Target, an EexN family lipoprotein from Enterobacteriaceae: MRNSKIVFLFSMVFLVAGCKEETKSVDWWTNHPKEAVDKYKECKKSGSDSENCKNVKRAGLIISDTYPPMNEIYKQEAKELDKKLGTIK

Starting antibody Fv: VH: EVQLVQSGAEVKKPGESLKISCKGSGYLITLQDIGWVRQMPGKGLEWMGMIFLLFDDTYYSEKFKVQVTISADKSISTAYLQWSSLKASDTAMYYCARGRWFRISEFEYWGQGTLVTVSS VL: DIVMTQTPLSLSVTPGQPASISCRSSQSLVNLQGKNQLHWYLQKPGQSPQLLIYEASNRSSGVPDRFSGSGSGTDFTLKISRVEAEDVGVYYCMQGLDFVHTFGQGTKVEIK

Folding the sequences together gives this model.
């Protein structure tokens, strides 16, 4: 029964460590535009400010000119913000 | 039509603070980045830094990183460049510039410039 | 910061003759999409700068076809096929590879 407690504690430590995602660079996200869109949507939904979420936001700025799915997301967000601020109707 | 209108010329003394402005007008203002460029008398252009209005993200040249602060008030479509303590070497023309639609480095639109003179 | 080096720093040109300006970067300016993040600006006397060429070779709107840009990686050239009086001013290359940009020193073009 001592081994069950040790395994349980090790499993809890492993579960916490196993939830941490790998941080990818701005360059990595820029080169993977489909993944960048999916990650950005996840970041907006969760409100996360993780390093990946910061990096993917910056990559989105780089790729949005040439990748329509990201372009449309940022355009819509800018429109909603401008409307909220009263700079447009 | 996209326009960038800068605040008027300034005459200041060393040690004084200063905040100059760049007011943008045009299409979706929060899609814009605003960059700041210095030109010392008789010298070339120096990129100082920029702000992305959608995210309030700022980026600085290493030379200017601790010398100035870049900020914005999106509700009035205005970017700012400010010094907490001016030096005589801050005497220069300062331009704001706007990139193209999500193009972070292609400055298609420029303000008229703000001349800052710092002398005893 | 990426160092940008222009040569020459000054040009005196007979009207109607060609002019060529070189710009070299301390590292490659090709981004992950294969585009050269090198832009050319002209500052005419007493004016704000204006965008002339973007991404090494594309003319900005309204720029005459006597202006052309070329090069890739670290070495870039701006050419004016026949210099006119209105072309006087200072020409700058600028790298925009990342969020921190750098101008070259400038090349002053004058008419003889």
């Amino acid at each position: 029964m001592r081994n069950s407690k040790i395994v349980f504690l090790f499993s809890m430590v492993f579960l916490v460590a196993g939830c941490k995602e790998e941080t990818k660079s701005v360059d990595w996200w820029t080169n993977h535009p489909k993944e960048a869109v999916d990650k950005y949507k996840e970041c907006k939904k969760s409100g996360s400010d993780s390093e990946n979420c910061k990096n993917v936001k910056r990559a989105g700025l780089i790729i949005s000119d040439t990748y329509p799915p990201m372009n449309e997301i940022y355009k819509q967000e800018a429109k909603e913000l401008d409307k909220k601020l009263g700079t447009i109707k | 039509e996209v326009q960038l209108v800068q605040s008027g010329a300034e005459v200041k003394k060393p040690g004084e603070s200063l905040k100059i402005s760049c007011k943008g007008s045009g299409y979706l203002i929060t899609l814009q980045d605003i960059g700041w460029v210095r030109q010392m008398p008789g010298k070339g252009l120096e990129w100082m830094g920029m702000i992305f209005l959608l995210f309030d993200d700022t980026y600085y040249s290493e030379k200017f990183k601790v010398q100035v602060t870049i900020s914005a008030d999106k509700s009035i479509s205005t970017a700012y460049l400010q010094w907490s303590s001016l030096k005589a070497s801050d005497t220069a023309m300062y331009y704001c510039a706007r990139g193209r639609w999500f193009r972070i480095s292609e400055f298609e639109y420029w303000g008229q410039g703000t001349l800052v003179t710092v002398s005893s | 910061d990426i160092v940008m080096t222009q040569t020459p720093l000054s040009l005196s040109v007979t009207p109607g003759q060609p002019a060529s300006i070189s710009c070299r970067s301390s590292q490659s300016l090709v981004n992950l999409q294969g585009k050269n993040q090198l832009h050319w600006y002209l500052q005419k006397p007493g004016q704000s700068p204006q965008l002339l060429i973007y991404e090494a070779s594309n003319r900005s709107s309204g720029v005459p076809d006597r202006f052309s840009g070329s090069g890739s990686g670290t070495d870039f050239t701006l050419k004016i096929s026949r210099v006119e009086a209105e072309d006087v001013g200072v020409y700058y290359c600028m790298q925009g590879l990342d969020f921190v940009h750098t101008f070259g020193q400038g090349t002053k073009v004058e008419i003889k």

The site was mostly helical, running from target K57 and R58 past L61, D65 and Y74 to A78, L81 and D82. All three VH CDRs engaged it, with smaller contributions from CDR-L1 and CDR-L3. Binder residues are marked VH or VL and numbered sequentially along each chain. All structures and effects described here were computed, with nothing measured by experiment.

## Trial 1: CDR-H1 and CDR-H2

VH T30→I + VH D57→S gave a large predicted loss. VH T30 had hydrogen-bonded to target D82 and the backbone of A78, while VH D57 formed a salt bridge with target K57. Isoleucine has no hydroxyl and serine no charge, so either could have removed a polar anchor, but the mutant could not be placed reliably enough to tell.

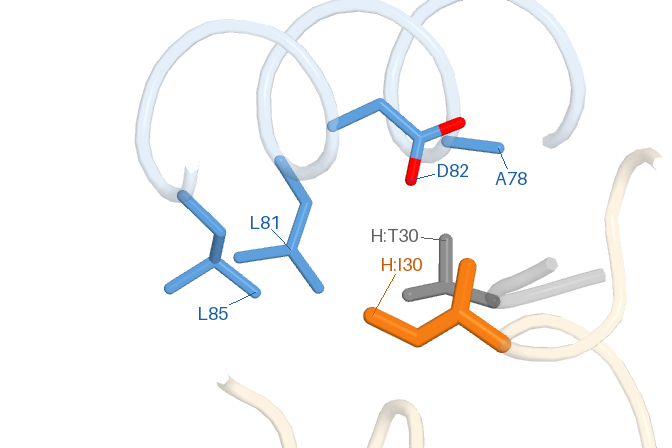
VH T30→I near target A78, L81 and D82, with the old side chain gray, the new one orange and target residues blue. These views use one predicted model apiece and draw its polar contacts as dashes; the text counts only contacts that most of the models share.

## Trial 2: CDR-H3

With VH W101→Q, predicted binding was weaker. The tryptophan had rested against target K75. No dependable pose emerged for the smaller, polar glutamine, so the contacts leave the cause open.

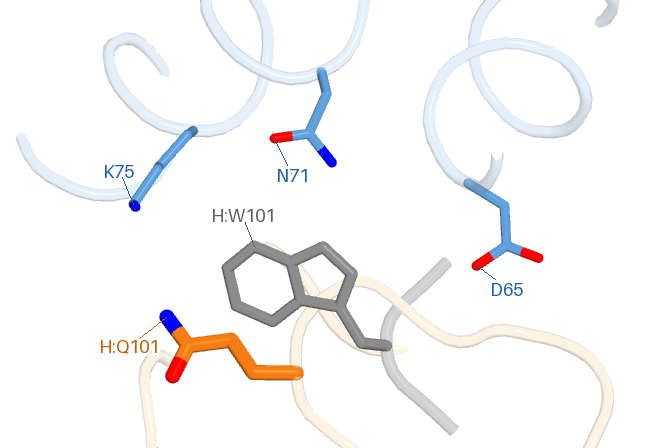
VH W101→Q with target D65, N71 and K75.

## Trial 3: CDR-H3 and CDR-L1

VH R103→K + VL Q33→L left predicted binding essentially unchanged, and neither was kept. Lysine preserved the salt bridge to target D65, suggesting that either cation serves there. VL Q33 had only grazed target T30, I62 and I63, whereas leucine lay against target T66. VH F102 also traded target Y74 for K75.

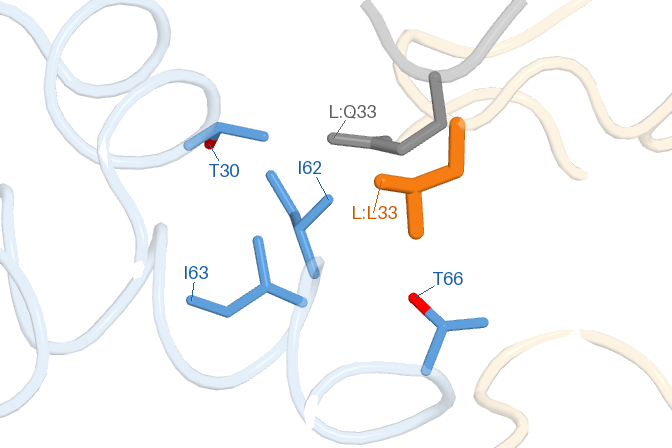
VL Q33→L among target T30, I62, I63 and T66.

## Trial 4: CDR-H2

VH F52→L + VH L54→Y + VH F55→V was predicted to destabilize the complex severely. The original trio had covered a largely nonpolar patch: VH F52 on target L61, VH L54 on target Y74 and A78, and VH F55 across target K57, L61 and Y74. Shrinking two side chains while enlarging the third probably spoiled that fit, although the new binding mode was uncertain and no single mutation can be blamed.

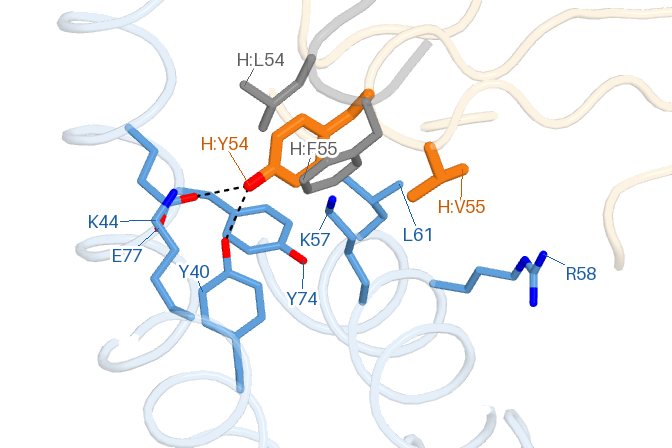
VH L54→Y and VH F55→V with target K57, L61, Y74 and E77.

## Trial 5: CDR-H1, CDR-H3 and CDR-L3

The predicted effect of VH T30→Q + VH F102→Y + VL F99→E was strongly negative. Only the old contacts can be trusted here. VH T30 had made short-reach hydrogen bonds, VH F102 had touched target S64 and Y74, and VL F99 had covered target R58 and I62. Glutamate might pair with that arginine, but it would be a poor partner for the isoleucine. Any of the three mutations could have contributed.

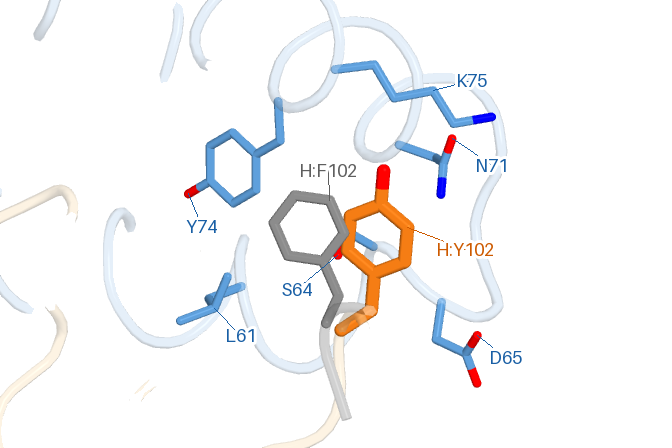
VH F102→Y with target S64, D65, N71, Y74 and K75.

## Trial 6: CDR-H1 and CDR-H2

VH I29→V + VH L31→F + VH L54→V produced a predicted loss. VH I29 had leaned on target T87 and bonded through its backbone to D82, while VH L31 and VH L54 both met target A78. All three replacements remained hydrophobic, which suggests a problem of shape, though there was no reliable structure to confirm it.

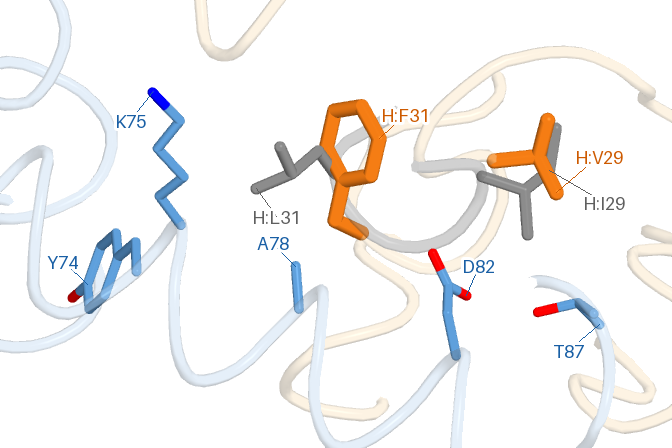
VH L31→F and VH I29→V with target K75, A78, D82 and T87.

## Trial 7: CDR-L1

The predicted effect of VL L32→I was neutral, so the starting design remained the baseline. Isoleucine kept the contacts with target D27 and T30 and added N31. That may have been offset elsewhere, as VH I29 lost its packing with target T87 and VH Y59 with target R58.

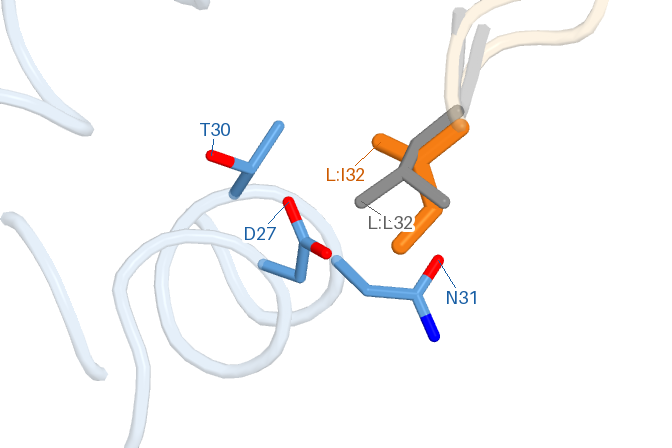
VL L32→I beside target D27, T30 and N31.

## Trial 8: CDR-H2

Predicted binding weakened with VH L54→M + VH F55→L. Both original residues had pressed against target Y74, with the phenylalanine also reaching target K57 and L61. The mutant's placement was unresolved, but a flexible methionine and a smaller leucine plausibly fill that surface less well.

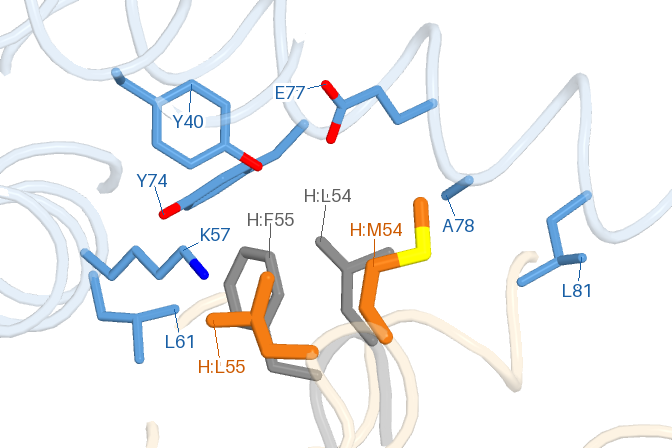
VH L54→M and VH F55→L with target K57, L61, Y74 and A78.

## Trial 9: CDR-H2, CDR-H3 and CDR-L1

VH F52→N + VH R103→K + VL L32→P gave a predicted gain and became the baseline. VH N52 still touched target L61, and VH K103 retained the salt bridge to target D65. VL P32 kept target T30 and exchanged D27 for N31.

Elsewhere, VH L54 reached target E77 and VH F102 swapped target S64 for K75. Less favorably, VH I29 lost target T87, and VL E55 approached the similarly charged target D65. Proline may have steadied its loop, but the gain belongs to the set, and the lysine had already appeared in a neutral pair.

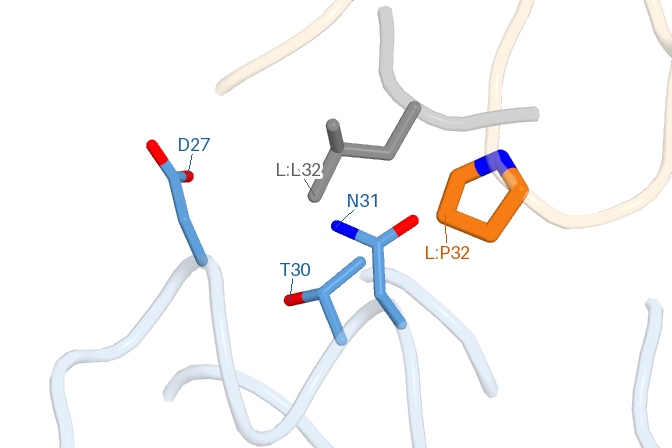
VL L32→P beside target D27, T30 and N31.

## Trial 10: CDR-H1 and CDR-L1

VH T30→S + VL N31→G was predicted to stabilize the complex, and both were carried forward. Serine kept the hydrogen bond to target D82 and the contact with L81, while giving up the bond to target A78. Together with the isoleucine and glutamine variants, this suggests a preference for a small hydroxyl side chain.

VL position 31 had no lasting target contact before or after. Glycine may nevertheless have let the neighboring loops adjust: VL P32 moved from target T30 to I62, and VL D98 gained a salt bridge to target R58. Neither mutation was tested alone.

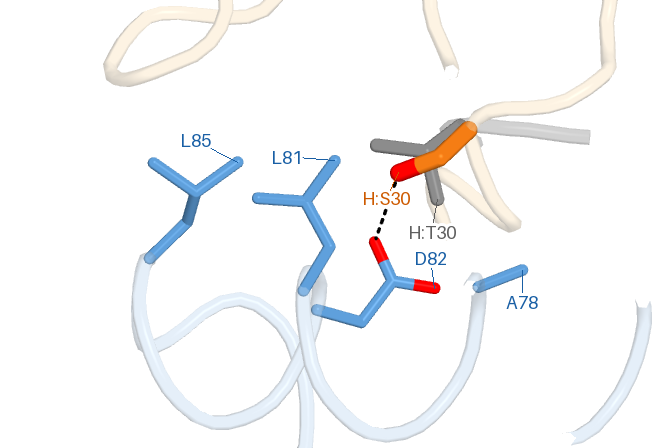
VH T30→S with target A78, L81, D82 and L85.

## Trial 11: CDR-H2

VH L54→F had a negative predicted effect. Phenylalanine touched target Y74, E77 and A78 just as leucine had, but two salt bridges disappeared, from VH D57 to target K57 and from VL D98 to target R58. The larger ring may have nudged the rest of the interface out of position.

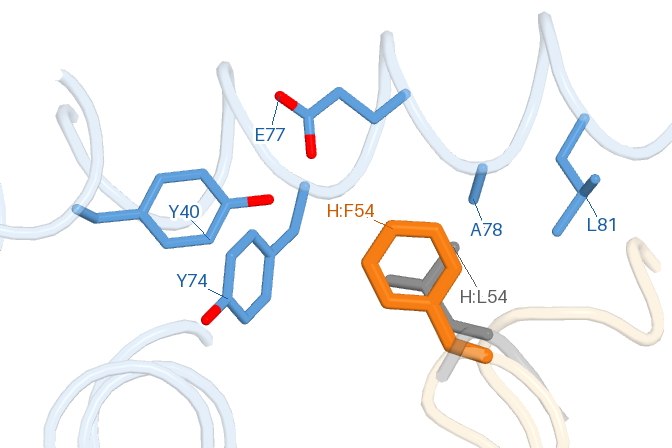
VH L54→F with target Y74, E77, A78 and L81.

## Trial 12: CDR-H2

For VH L54→D, the predicted loss was large. Leucine had sat against target Y74, E77 and A78, and aspartate yielded no trustworthy pose. Occupying the same spot would mean stripping water from a carboxylate and placing it beside target E77, a likely double penalty.

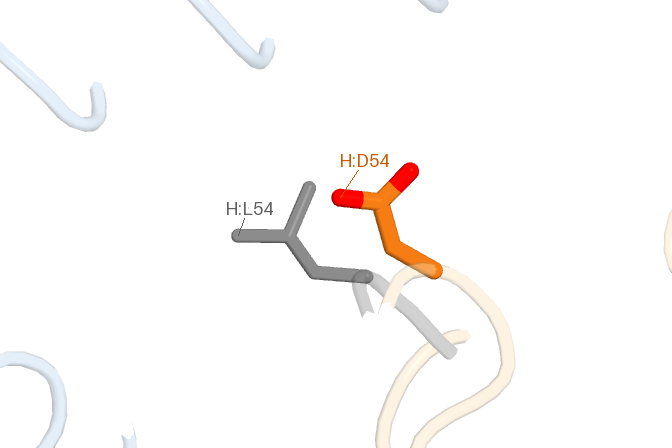
VH L54→D, with the previous binder superimposed on the new pose.

## Trial 13: CDR-H2

VH Y59→K made predicted binding weaker. Tyrosine had lain against target R58, and lysine put a second positive charge there, so repulsion is a reasonable explanation. VH D57 switched its salt bridge from target K57 to R58, while VL D98 lost its bridge to that arginine.

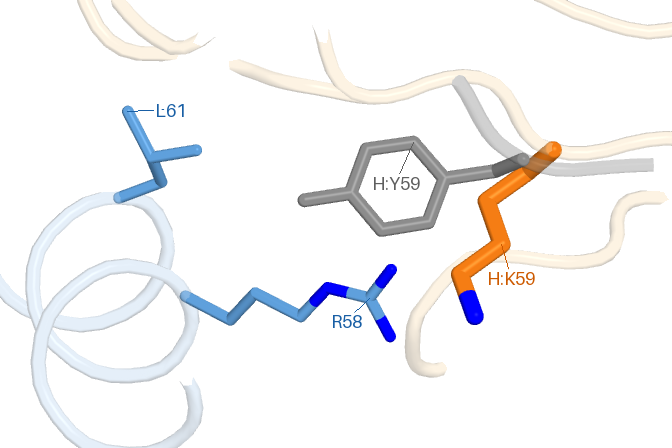
VH Y59→K with target R58 and L61.

## Trial 14: CDR-H3

VH W101→L made predicted binding stronger and joined the baseline. Tryptophan had contacted target K75 and A78, whereas leucine made no persistent target contact, so the contacts do not explain the gain. Since glutamine gave a predicted loss here, albeit on an earlier baseline, a medium-sized hydrophobic residue may suit the loop itself.

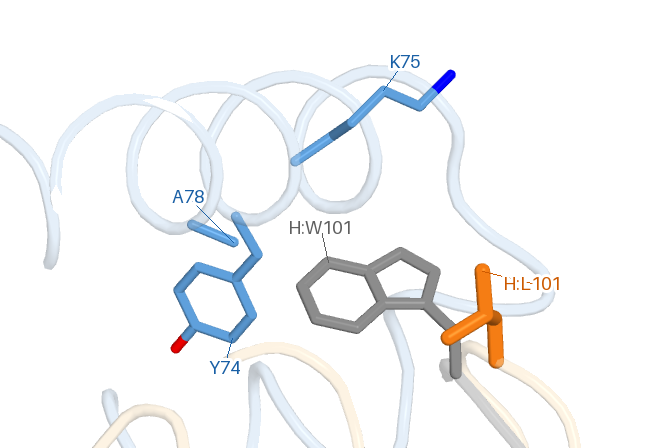
VH W101→L with target Y74, K75 and A78.

## Trial 15: CDR-H2 and CDR-H3

VH L54→F + VH D57→E + VH E108→A resulted in a predicted loss. Phenylalanine kept target E77 and A78 but exchanged Y74 for L81, and VH I29 and VH S30 lost their backbone hydrogen bonds to target D82. VH D57 by now only brushed target K57, and glutamate did little more. VH position 108 made no stable contact either way. The phenylalanine is the likeliest cause, given its predicted loss alone in trial 11.

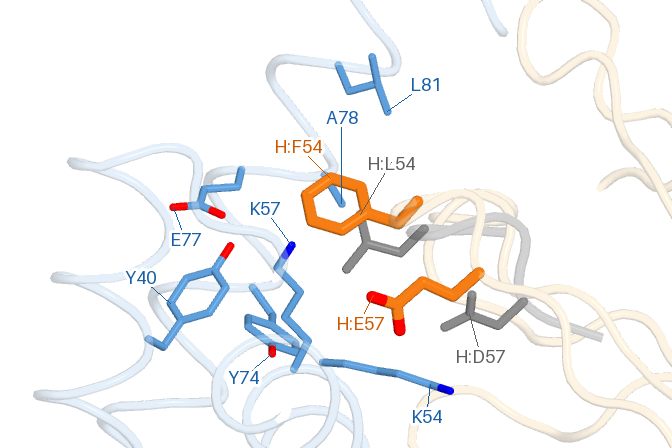
VH L54→F and VH D57→E with target K57, Y74, E77, A78 and L81.

## The resulting design

The best design came from trial 14, carrying VH T30→S + VH F52→N + VH W101→L + VH R103→K + VL N31→G + VL L32→P. Its predicted binding was much stronger than at the start, with moderate confidence in the modelled interface.

Final Fv: VH: EVQLVQSGAEVKKPGESLKISCKGSGYLISLQDIGWVRQMPGKGLEWMGMINLLFDDTYYSEKFKVQVTISADKSISTAYLQWSSLKASDTAMYYCARGRLFKISEFEYWGQGTLVTVSS VL: DIVMTQTPLSLSVTPGQPASISCRSSQSLVGPQGKNQLHWYLQKPGQSPQLLIYEASNRSSGVPDRFSGSGSGTDFTLKISRVEAEDVGVYYCMQGLDFVHTFGQGTKVEIK

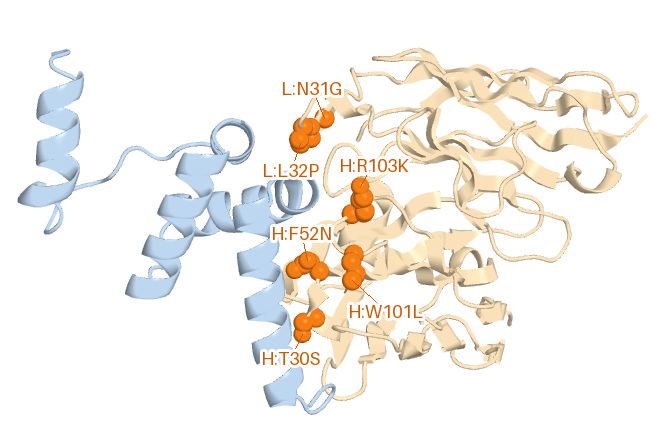
The whole final complex, with the target pale blue, the binder pale orange and the mutated side chains as orange spheres.

The predictions favor a closely fitted hydrophobic center, with leucine at VH 54 and phenylalanine at VH 55 covering target L61, Y74 and A78. Aromatic residues flank it: VH F102 against target S64, D65, N71 and K75, VL F99 against target L61 and I62, and VH Y59 against target R58. The two target aspartates call for polar partners, a cation at VH 103 for D65, and a small hydroxyl at VH 30 plus the CDR-H1 backbone for D82. At VH 101, leucine is favored even without steady contact.

The predictions argue against an aromatic ring or, especially, a negative charge at VH 54, a positive charge at VH 59, and glutamine at VH 101. Larger residues at VH 30 and smaller ones at VH 55 also look risky, although those were tried only in combinations.